# Design review: an antibody Fv against a DUF1894 domain-containing protein

The target was a DUF1894 domain-containing protein from a Candidatus Woesearchaeota archaeon.

Target sequence: MIVRRCSTKGAFEAIPEKNINLNLYKIKLKYETIADLPILVLIKYNNYEITCYKNGKLIIRKCEIKEEAEKIANKIYEDAK

Starting Fv, numbered sequentially along each chain: VH: EVKLLESGPGLVQPSQTLSLTCTVSGFSLSRYAVSWVRQPPGKGLEWIAAIASQDIKLYNSALKSRLSINRDTSKSQVFLKMNSLQTEDTAIYFCTRQDLKEKTEYWGPGTMVTVSS VL: DIQMTQSPPSLSASLGDKVTITCQASQDIGVDLAWYQQKPGKAPRQLIRYTSELLLGTPSRFSGSGSGRDFSFSISNVASEDIASYYCLQSVNSYTFGAGTKLEIK

Co-folded model of the target and the binder:
Amino acid sequence: MIVRRCSTKGAFEAIPEKNINLNLYKIKLKYETIADLPILVLIKYNNYEITCYKNGKLIIRKCEIKEEAEKIANKIYEDAK
Amino acid sequence: EVKLLESGPGLVQPSQTLSLTCTVSGFSLSRYAVSWVRQPPGKGLEWIAAIASQDIKLYNSALKSRLSINRDTSKSQVFLKMNSLQTEDTAIYFCTRQDLKEKTEYWGPGTMVTVSS
Amino acid sequence: DIQMTQSPPSLSASLGDKVTITCQASQDIGVDLAWYQQKPGKAPRQLIRYTSELLLGTPSRFSGSGSGRDFSFSISNVASEDIASYYCLQSVNSYTFGAGTKLEIK
């Protein structure tokens, strides 16, 4: 997993090192889901807003700290198993 | 109370650009996604486009080159543009929103668009 | 793109019958399939999401099943208010509706 700051203020991008088939249905079961769209879901976790793509990419908004974004990404990847 | 209402030109000519507006109330566009679906007379449903938070935009791949979706969150409006209209674009156009928590969907009544010379 | 093949295109039933409509996806879509009802002159209404989850206000005589590529929608004890067109929808890669099934009551 590679985590890097987005051009959007207060956002991080998490990218799995290999493309994966992220189980969006399991994510929807565990998190408050804001939107369910083709190839992605938007969820809320604490004060964070997270876009979860089916290929495993995550956009973690309202997060200012890289290490926290890494924790969130790892939690989401584990919860999708 | 959640409501969606479509508005559009009614009659347009081929090759012109369609402009549709979905005006919403009872929820924030900054949080909820809105989709457009159309239905030609006597035919089935076709999903067209969606716009969500973070300005995420999705388009039907067959129509993508002619479509543009935008929103004005402060006015509670979603806009759909479709270029290069043809008679096959004649349809009722609906806007819709999911409510995943309450296990329901909200639909507007639809607006008829006729593309004819 | 994912194609949805819905069968039959039309269906005639007597009151109290059980009817079944099928959708086949061109590729594996897991359980990401919904069923819609559309009465004449009205906006569509989602009845079922995620293959088998009934939405608010959907009568329990409606049911859905399947996974992967093959999905079924059933109405037990068909009533006159069930006269409508029915559509499946996949939501894995874009949205694709089936062509629809028109249900009539004899």

All structures and changes in binding described here were computed from modelled interfaces, not measured.

## The light-chain CDR-L1 and CDR-L3 loops

Light-chain D32->F/S94->V lowered predicted affinity relative to the starting Fv, which remained the working design. Light-chain D32 in CDR-L1 had formed a salt bridge with target K28, while light-chain S94 in CDR-L3 only grazed target P38. The variant could not be placed reliably on the target. Losing the charge pair was a plausible cost, but the substitutions were not tested separately.

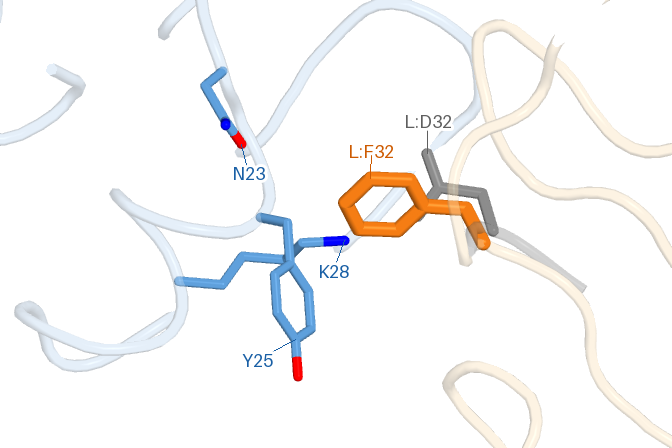
Light-chain D32->F is overlaid on the earlier design's pose, with the old side chain gray, the new one orange and target N23, Y25 and K28 blue. Only one of the repeated predictions is pictured each time, with dashes for its possible hydrogen bonds; the text follows the consensus of the predictions, so the two can differ.

Predicted affinity also fell with light-chain Y95->D. This CDR-L3 tyrosine had hydrogen-bonded to the backbone of target D36 and rested against target P38. The variant's binding geometry was uncertain, but aspartate probably suited the site poorly, being short, ringless and negatively charged near an acidic residue.

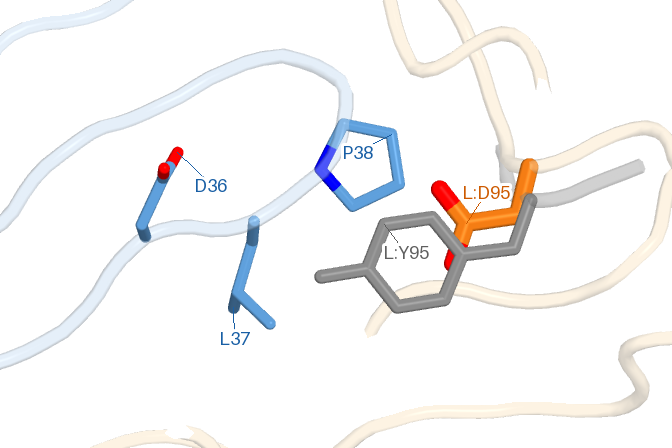
Light-chain Y95->D is shown with target D36, L37 and P38.

## Heavy-chain CDR-H2 and the target's strands

Heavy-chain Q54->Y gave much higher predicted affinity and became the working design. The glutamine had hydrogen-bonded to target T51 and lain against target R61. Tyrosine kept the R61 contact, covered target L42 and hydrogen-bonded to target E49. A broad ring with a polar tip appeared well matched to this mixture of hydrophobic and charged strand residues. Nearby, heavy-chain L58 took over from heavy-chain I56 in contacting target L40.

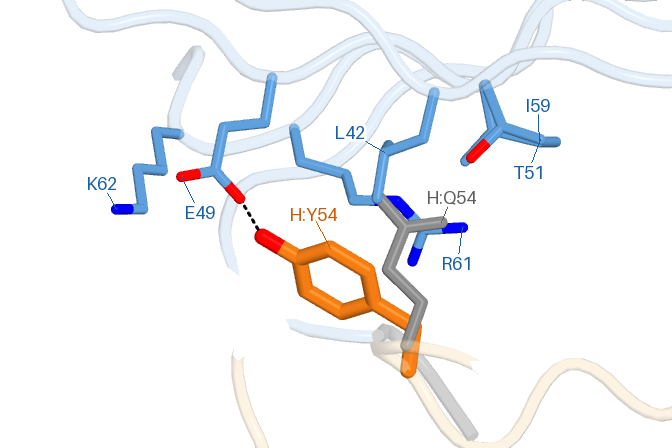
Heavy-chain Q54->Y is shown with target L42, E49, T51, I59, R61 and K62.

## Loops around target T33 to L42 and K54

With heavy-chain L100->S/light-chain Y95->F, predicted affinity was essentially unchanged, and the variant was not kept. In CDR-H3, serine retained leucine's contact with target T33 but not those with A35 and D36. Phenylalanine gave up the hydrogen bond to the target D36 backbone and lay against target L37 and P38. Unless opposing effects cancelled, neither the leucine's bulk nor the tyrosine's hydroxyl was essential.

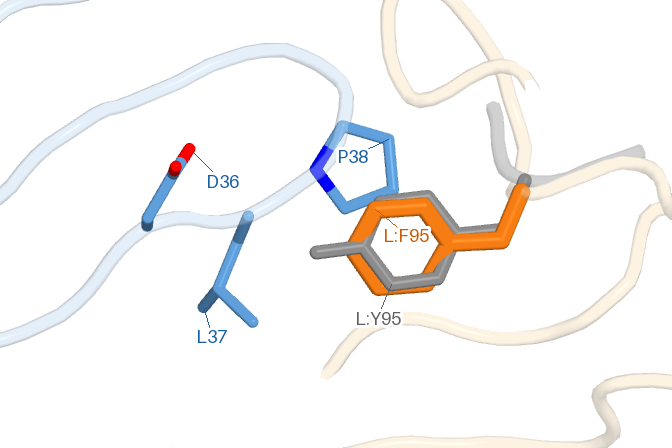
Light-chain Y95->F appears beside target D36, L37 and P38.

Heavy-chain S53->K/Y54->K with light-chain S91->N made predicted affinity much lower. The heavy-chain serine had only brushed target L42, and the light-chain serine target P38, whereas the tyrosine had engaged target L42, E49 and R61. No dependable arrangement emerged for the variant. Removing the ring and adding positive charges near target R61 were both possible causes.

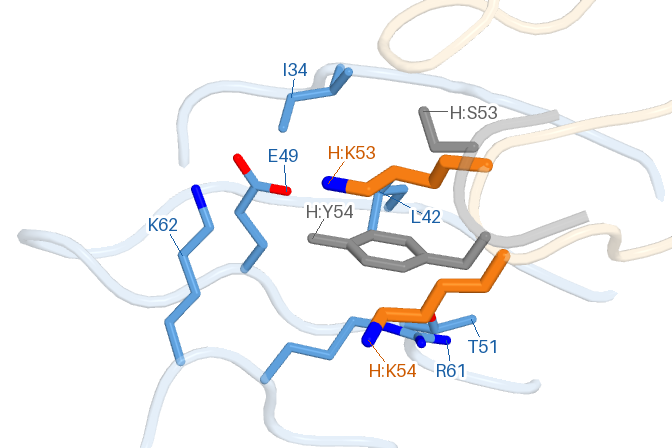
Heavy-chain S53->K/Y54->K is overlaid on the earlier design's pose, with target I34, L42, E49, T51, R61 and K62.

The variant heavy-chain S35->W/light-chain V92->W had lower predicted affinity. In CDR-H1, serine had lightly touched target L37, and tryptophan found no consistent partner. The CDR-L3 tryptophan kept valine's contact with target K54, added a backbone hydrogen bond to it and reached target N21. Elsewhere, heavy-chain A33 lost target L37, and the target L40 contact passed from heavy-chain L58 back to I56. The bulk at heavy-chain 35 may have disturbed neighbouring loops enough to outweigh the light-chain gains.

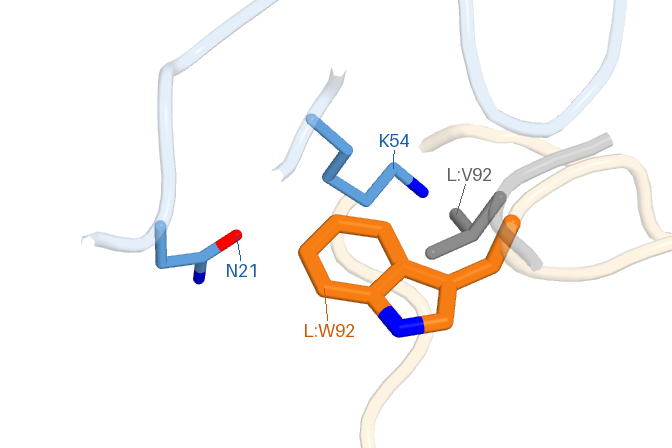
Light-chain V92->W is shown with target N21 and K54.

Heavy-chain L100->V/light-chain V92->E raised predicted affinity, and both substitutions entered the working design. Light-chain E92 replaced a nonpolar contact with target K54 by a salt bridge and a backbone hydrogen bond. Heavy-chain V100 held target T33 but no longer reached A35 or D36. Heavy-chain A33 also lost target L37, and heavy-chain L58 lost target I39 and L40. Given those losses, the new charge pair was the likeliest benefit, although it was not tested alone.

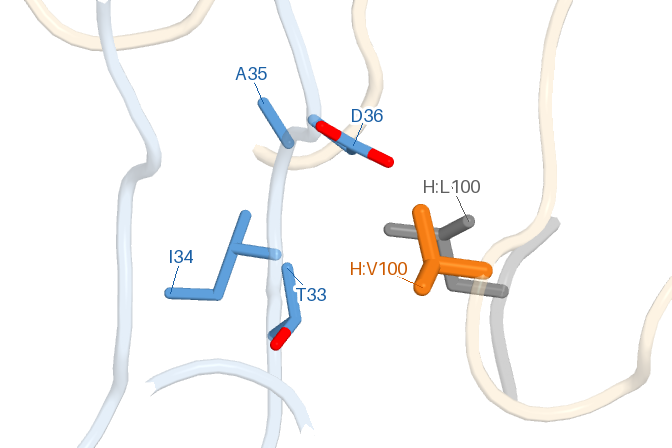
Heavy-chain L100->V appears with target T33, I34, A35 and D36.

## The hydrophobic patch at target L37, L40 and L42

Predicted affinity dropped sharply with heavy-chain D55->G/L58->D/T104->R. Heavy-chain positions 55 and 104 made no lasting contact with the target before or after. At heavy-chain 58 in CDR-H2, leucine against target L37 became aspartate against target P38 and I39, where a charge would probably be costly to shield from water. Light-chain Y50 also lost a hydrogen bond to target D36. New nonpolar contacts from heavy-chain W47 and I56 and light-chain Y95 did not compensate, and indirect effects of the other substitutions remained possible.

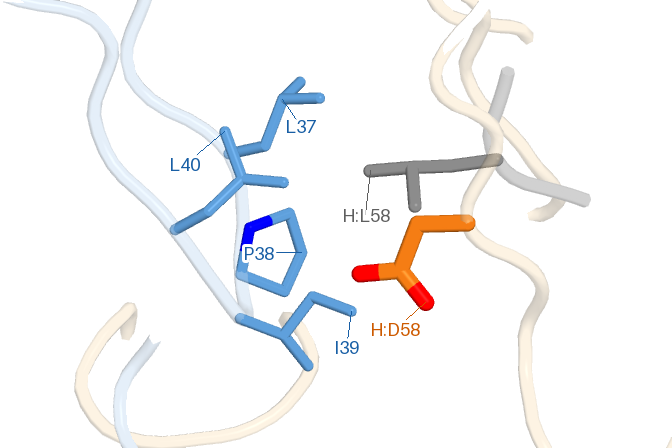
Heavy-chain L58->D is shown with target L37, P38, I39 and L40.

On its own, heavy-chain Y54->V gave much lower predicted affinity. Tyrosine had lain across target L42, E49 and R61 and hydrogen-bonded to E49, while valine maintained no contact. The short, branched side chain apparently could not span the gap, so hydrophobic character alone was not enough.

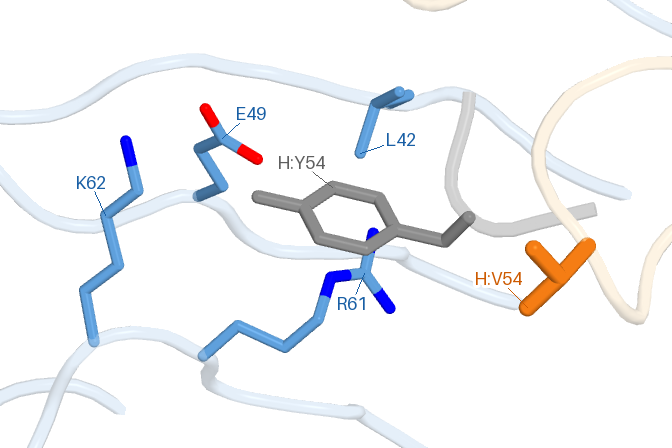
Heavy-chain Y54->V appears with target L42, E49, R61 and K62.

Combining heavy-chain A33->L/L58->Y with light-chain D32->E produced higher predicted affinity, and this variant became the working design. In CDR-H1, leucine settled against target L37, which alanine had only skimmed, while heavy-chain Y58 touched L37 less than the leucine it replaced. The longer light-chain E32 turned what had become a marginal contact with target K28 into a salt bridge, despite lying near the negative charge of target D36. Heavy-chain I56 regained target L40, and heavy-chain K101 met target E32. Better reach toward target L37 and K28 could explain the gain, but no substitution could be credited individually.

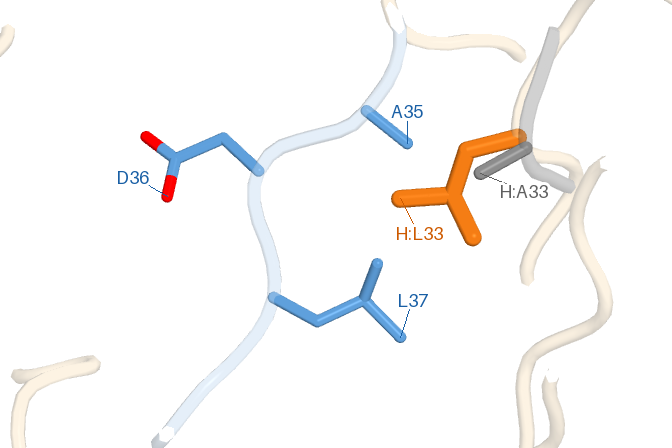
Heavy-chain A33->L is shown with target A35, D36 and L37.

Heavy-chain Y54->T lowered predicted affinity. Threonine still contacted target L42 but lost E49 and R61, and a salt bridge between heavy-chain R31 and target E49 disappeared too. Heavy-chain L33 picked up target A35 and light-chain Y95 picked up target L37, seemingly too little to replace the ring and its hydrogen bond.

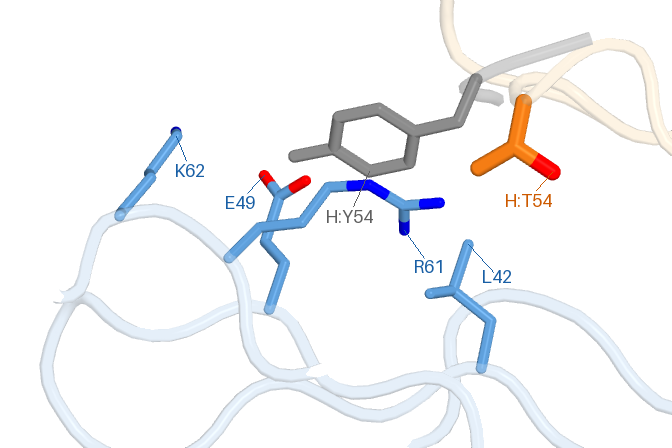
Heavy-chain Y54->T appears with target L42, E49, R61 and K62.

## The charged sites at target K28, K54, D36 and E49

Light-chain Y50->E left predicted affinity about level and was not adopted. The CDR-L2 tyrosine had rested on target Y25 and K28 and hydrogen-bonded to target D36. Glutamate kept the Y25 contact and formed a salt bridge with K28, but placed its charge near D36. The added attraction may have been offset by that repulsion and the lost hydrogen bond.

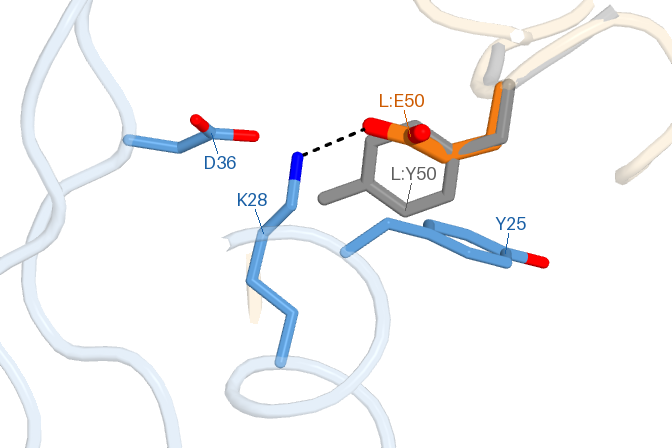
Light-chain Y50->E is shown with target Y25, K28 and D36.

Heavy-chain R31->S/light-chain E92->D made little difference to predicted affinity, so the working design stood. In CDR-H1, arginine had paired with target E49 while sitting near the positive charge of target K62. Serine, which merely grazed target I34, removed both attraction and repulsion, perhaps an even trade. Light-chain D92 preserved the salt bridge with target K54, suggesting that either acid could serve, and light-chain N93 gained a hydrogen bond between its backbone and that of target P38.

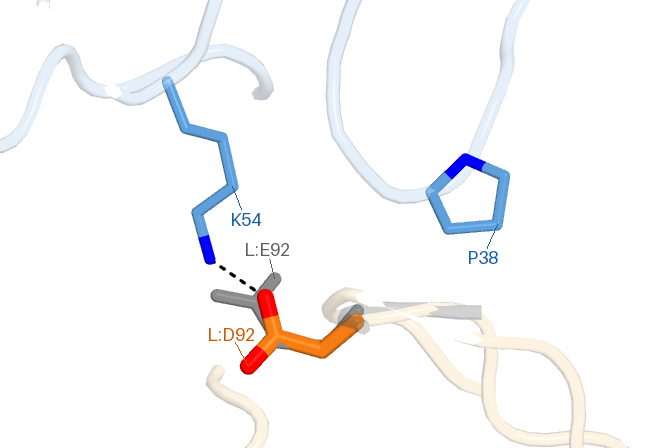
Light-chain E92->D appears beside target P38 and K54.

For heavy-chain Y54->K with light-chain V31->F/E92->W, predicted affinity was much lower. Lysine formed a salt bridge with target E49 and contacted target R61, but left target L42, and heavy-chain R31 lost its own bridge to E49. Light-chain F31 in CDR-L1 made less contact with target Y25 than valine had. Light-chain W92 lay against target K54 with a backbone hydrogen bond but no charge pairing. The new salt bridge thus seemed only to replace an existing one while other interactions were lost.

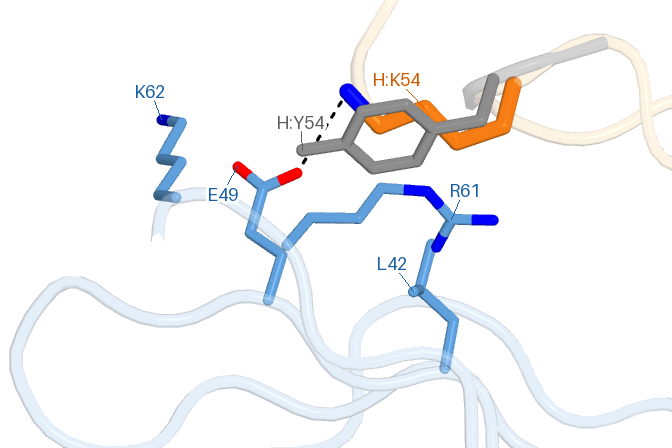
Heavy-chain Y54->K is shown with target L42, E49, R61 and K62.

Heavy-chain Y58->D/Q98->R with light-chain V31->P reduced predicted affinity. In CDR-H3, glutamine had lain against target D36 and hydrogen-bonded to its backbone, whereas arginine formed a salt bridge with it. Proline kept valine's contact with target Y25. Heavy-chain D58 sat against target L37 and I39, where tyrosine had only brushed L37, and heavy-chain Y54 fitted less closely against target E49. An acid on the hydrophobic patch was again a suspect, as was the lost backbone bond. With gains elsewhere, including heavy-chain L33 reaching target A35, the contacts did not settle the cause.

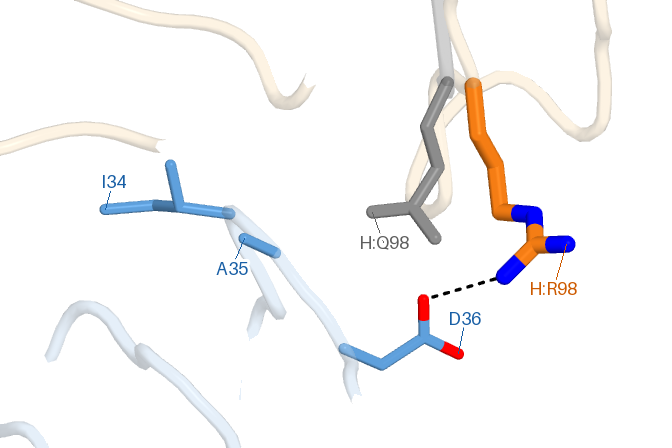
Heavy-chain Q98->R appears with target I34, A35 and D36.

## The CDR-H2 tip and the light-chain tyrosines

Predicted affinity was lower for heavy-chain S53->D/Y54->E with light-chain Y50->D. Heavy-chain E54 retained contact with target L42 and R61 and made a salt bridge with R61. However, the tyrosine's hydrogen bond was gone, and both new heavy-chain acids lay near target E49. Light-chain D50 similarly kept target Y25 and paired with target K28, but faced the charge of target D36. Repulsion probably eroded the value of both new bridges.

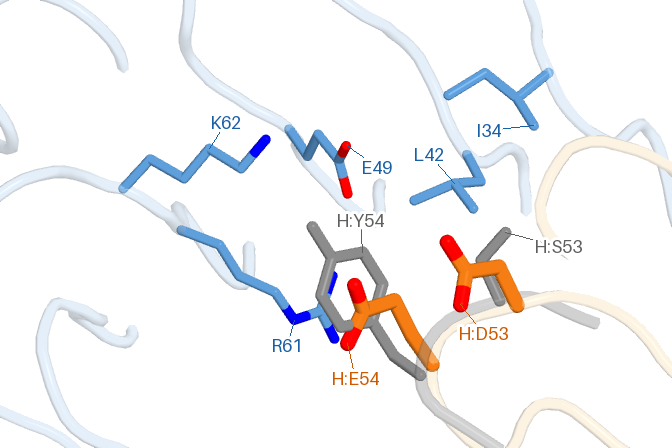
Heavy-chain S53->D/Y54->E is shown with target I34, L42, E49, R61 and K62.

Heavy-chain Y54->I/I56->N with light-chain Y95->F led to far lower predicted affinity. Isoleucine at heavy-chain 54, like valine, kept none of the tyrosine's contacts. Heavy-chain N56 exchanged a nonpolar contact with target L40 for glancing ones across target L37, L40, L42, T51 and Y53. Light-chain F95 retained target P38 and added L37. Because that substitution had appeared earlier in a neutral variant, the heavy-chain changes were the more likely cause.

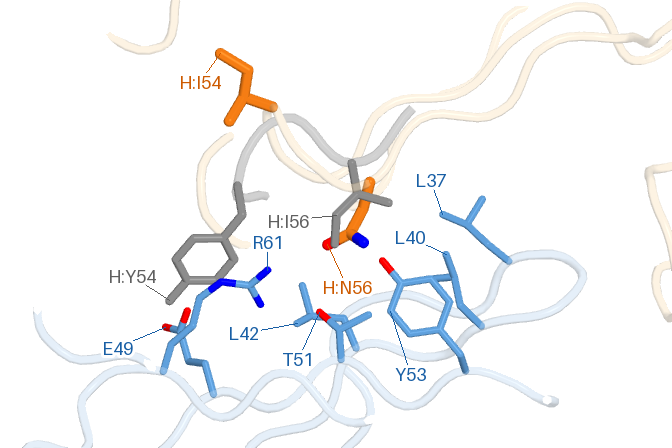
Heavy-chain Y54->I/I56->N appears with target L37, L40, L42, E49, T51, Y53 and R61.

## The interface as a whole

The best design carried heavy-chain A33->L/Q54->Y/L58->Y/L100->V and light-chain D32->E/V92->E. Its predicted affinity was much higher than that of the starting Fv, and its interface was modelled with confidence.

Final sequence: VH: EVKLLESGPGLVQPSQTLSLTCTVSGFSLSRYLVSWVRQPPGKGLEWIAAIASYDIKYYNSALKSRLSINRDTSKSQVFLKMNSLQTEDTAIYFCTRQDVKEKTEYWGPGTMVTVSS VL: DIQMTQSPPSLSASLGDKVTITCQASQDIGVELAWYQQKPGKAPRQLIRYTSELLLGTPSRFSGSGSGRDFSFSISNVASEDIASYYCLQSENSYTFGAGTKLEIK

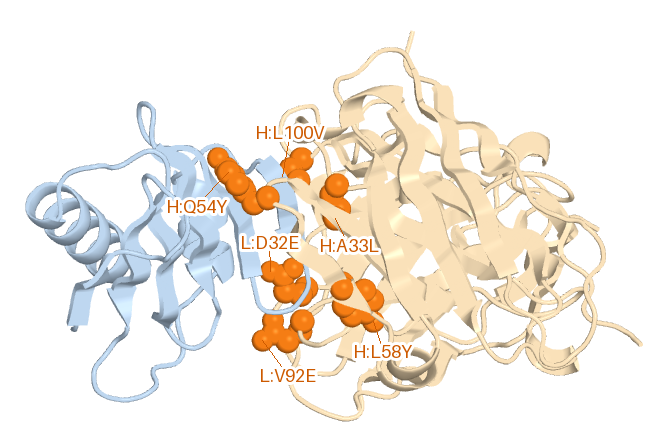
The whole final complex is shown with the target pale blue, the binder pale orange and the side chains that differ from the start as orange spheres.

The predictions most clearly favored tyrosine at heavy-chain 54, where it covered target L42 and R61 and hydrogen-bonded to target E49. Every variant that replaced it had lower predicted affinity. They also favored an aromatic ring at light-chain 95 against target P38, with the hydroxyl apparently optional.

On the less direct evidence of combined substitutions, they favored hydrophobic side chains at heavy-chain 33 and 56 against target L37 and L40, and acids at light-chain 32 and 92 opposite target K28 and K54. The best design also retained heavy-chain Q98 on the target D36 backbone and light-chain V31 on target Y25. Heavy-chain 31 and 100 seemed to tolerate smaller residues, and light-chain 50 accepted glutamate without benefit.

The predictions argued against short, branched or charged residues at heavy-chain 54, aspartate at light-chain 95 and, more tentatively, aspartate at heavy-chain 58 or tryptophan at heavy-chain 35. New salt bridges were no guarantee of higher predicted affinity, particularly where they cost a well-seated ring or brought an acid close to target E49.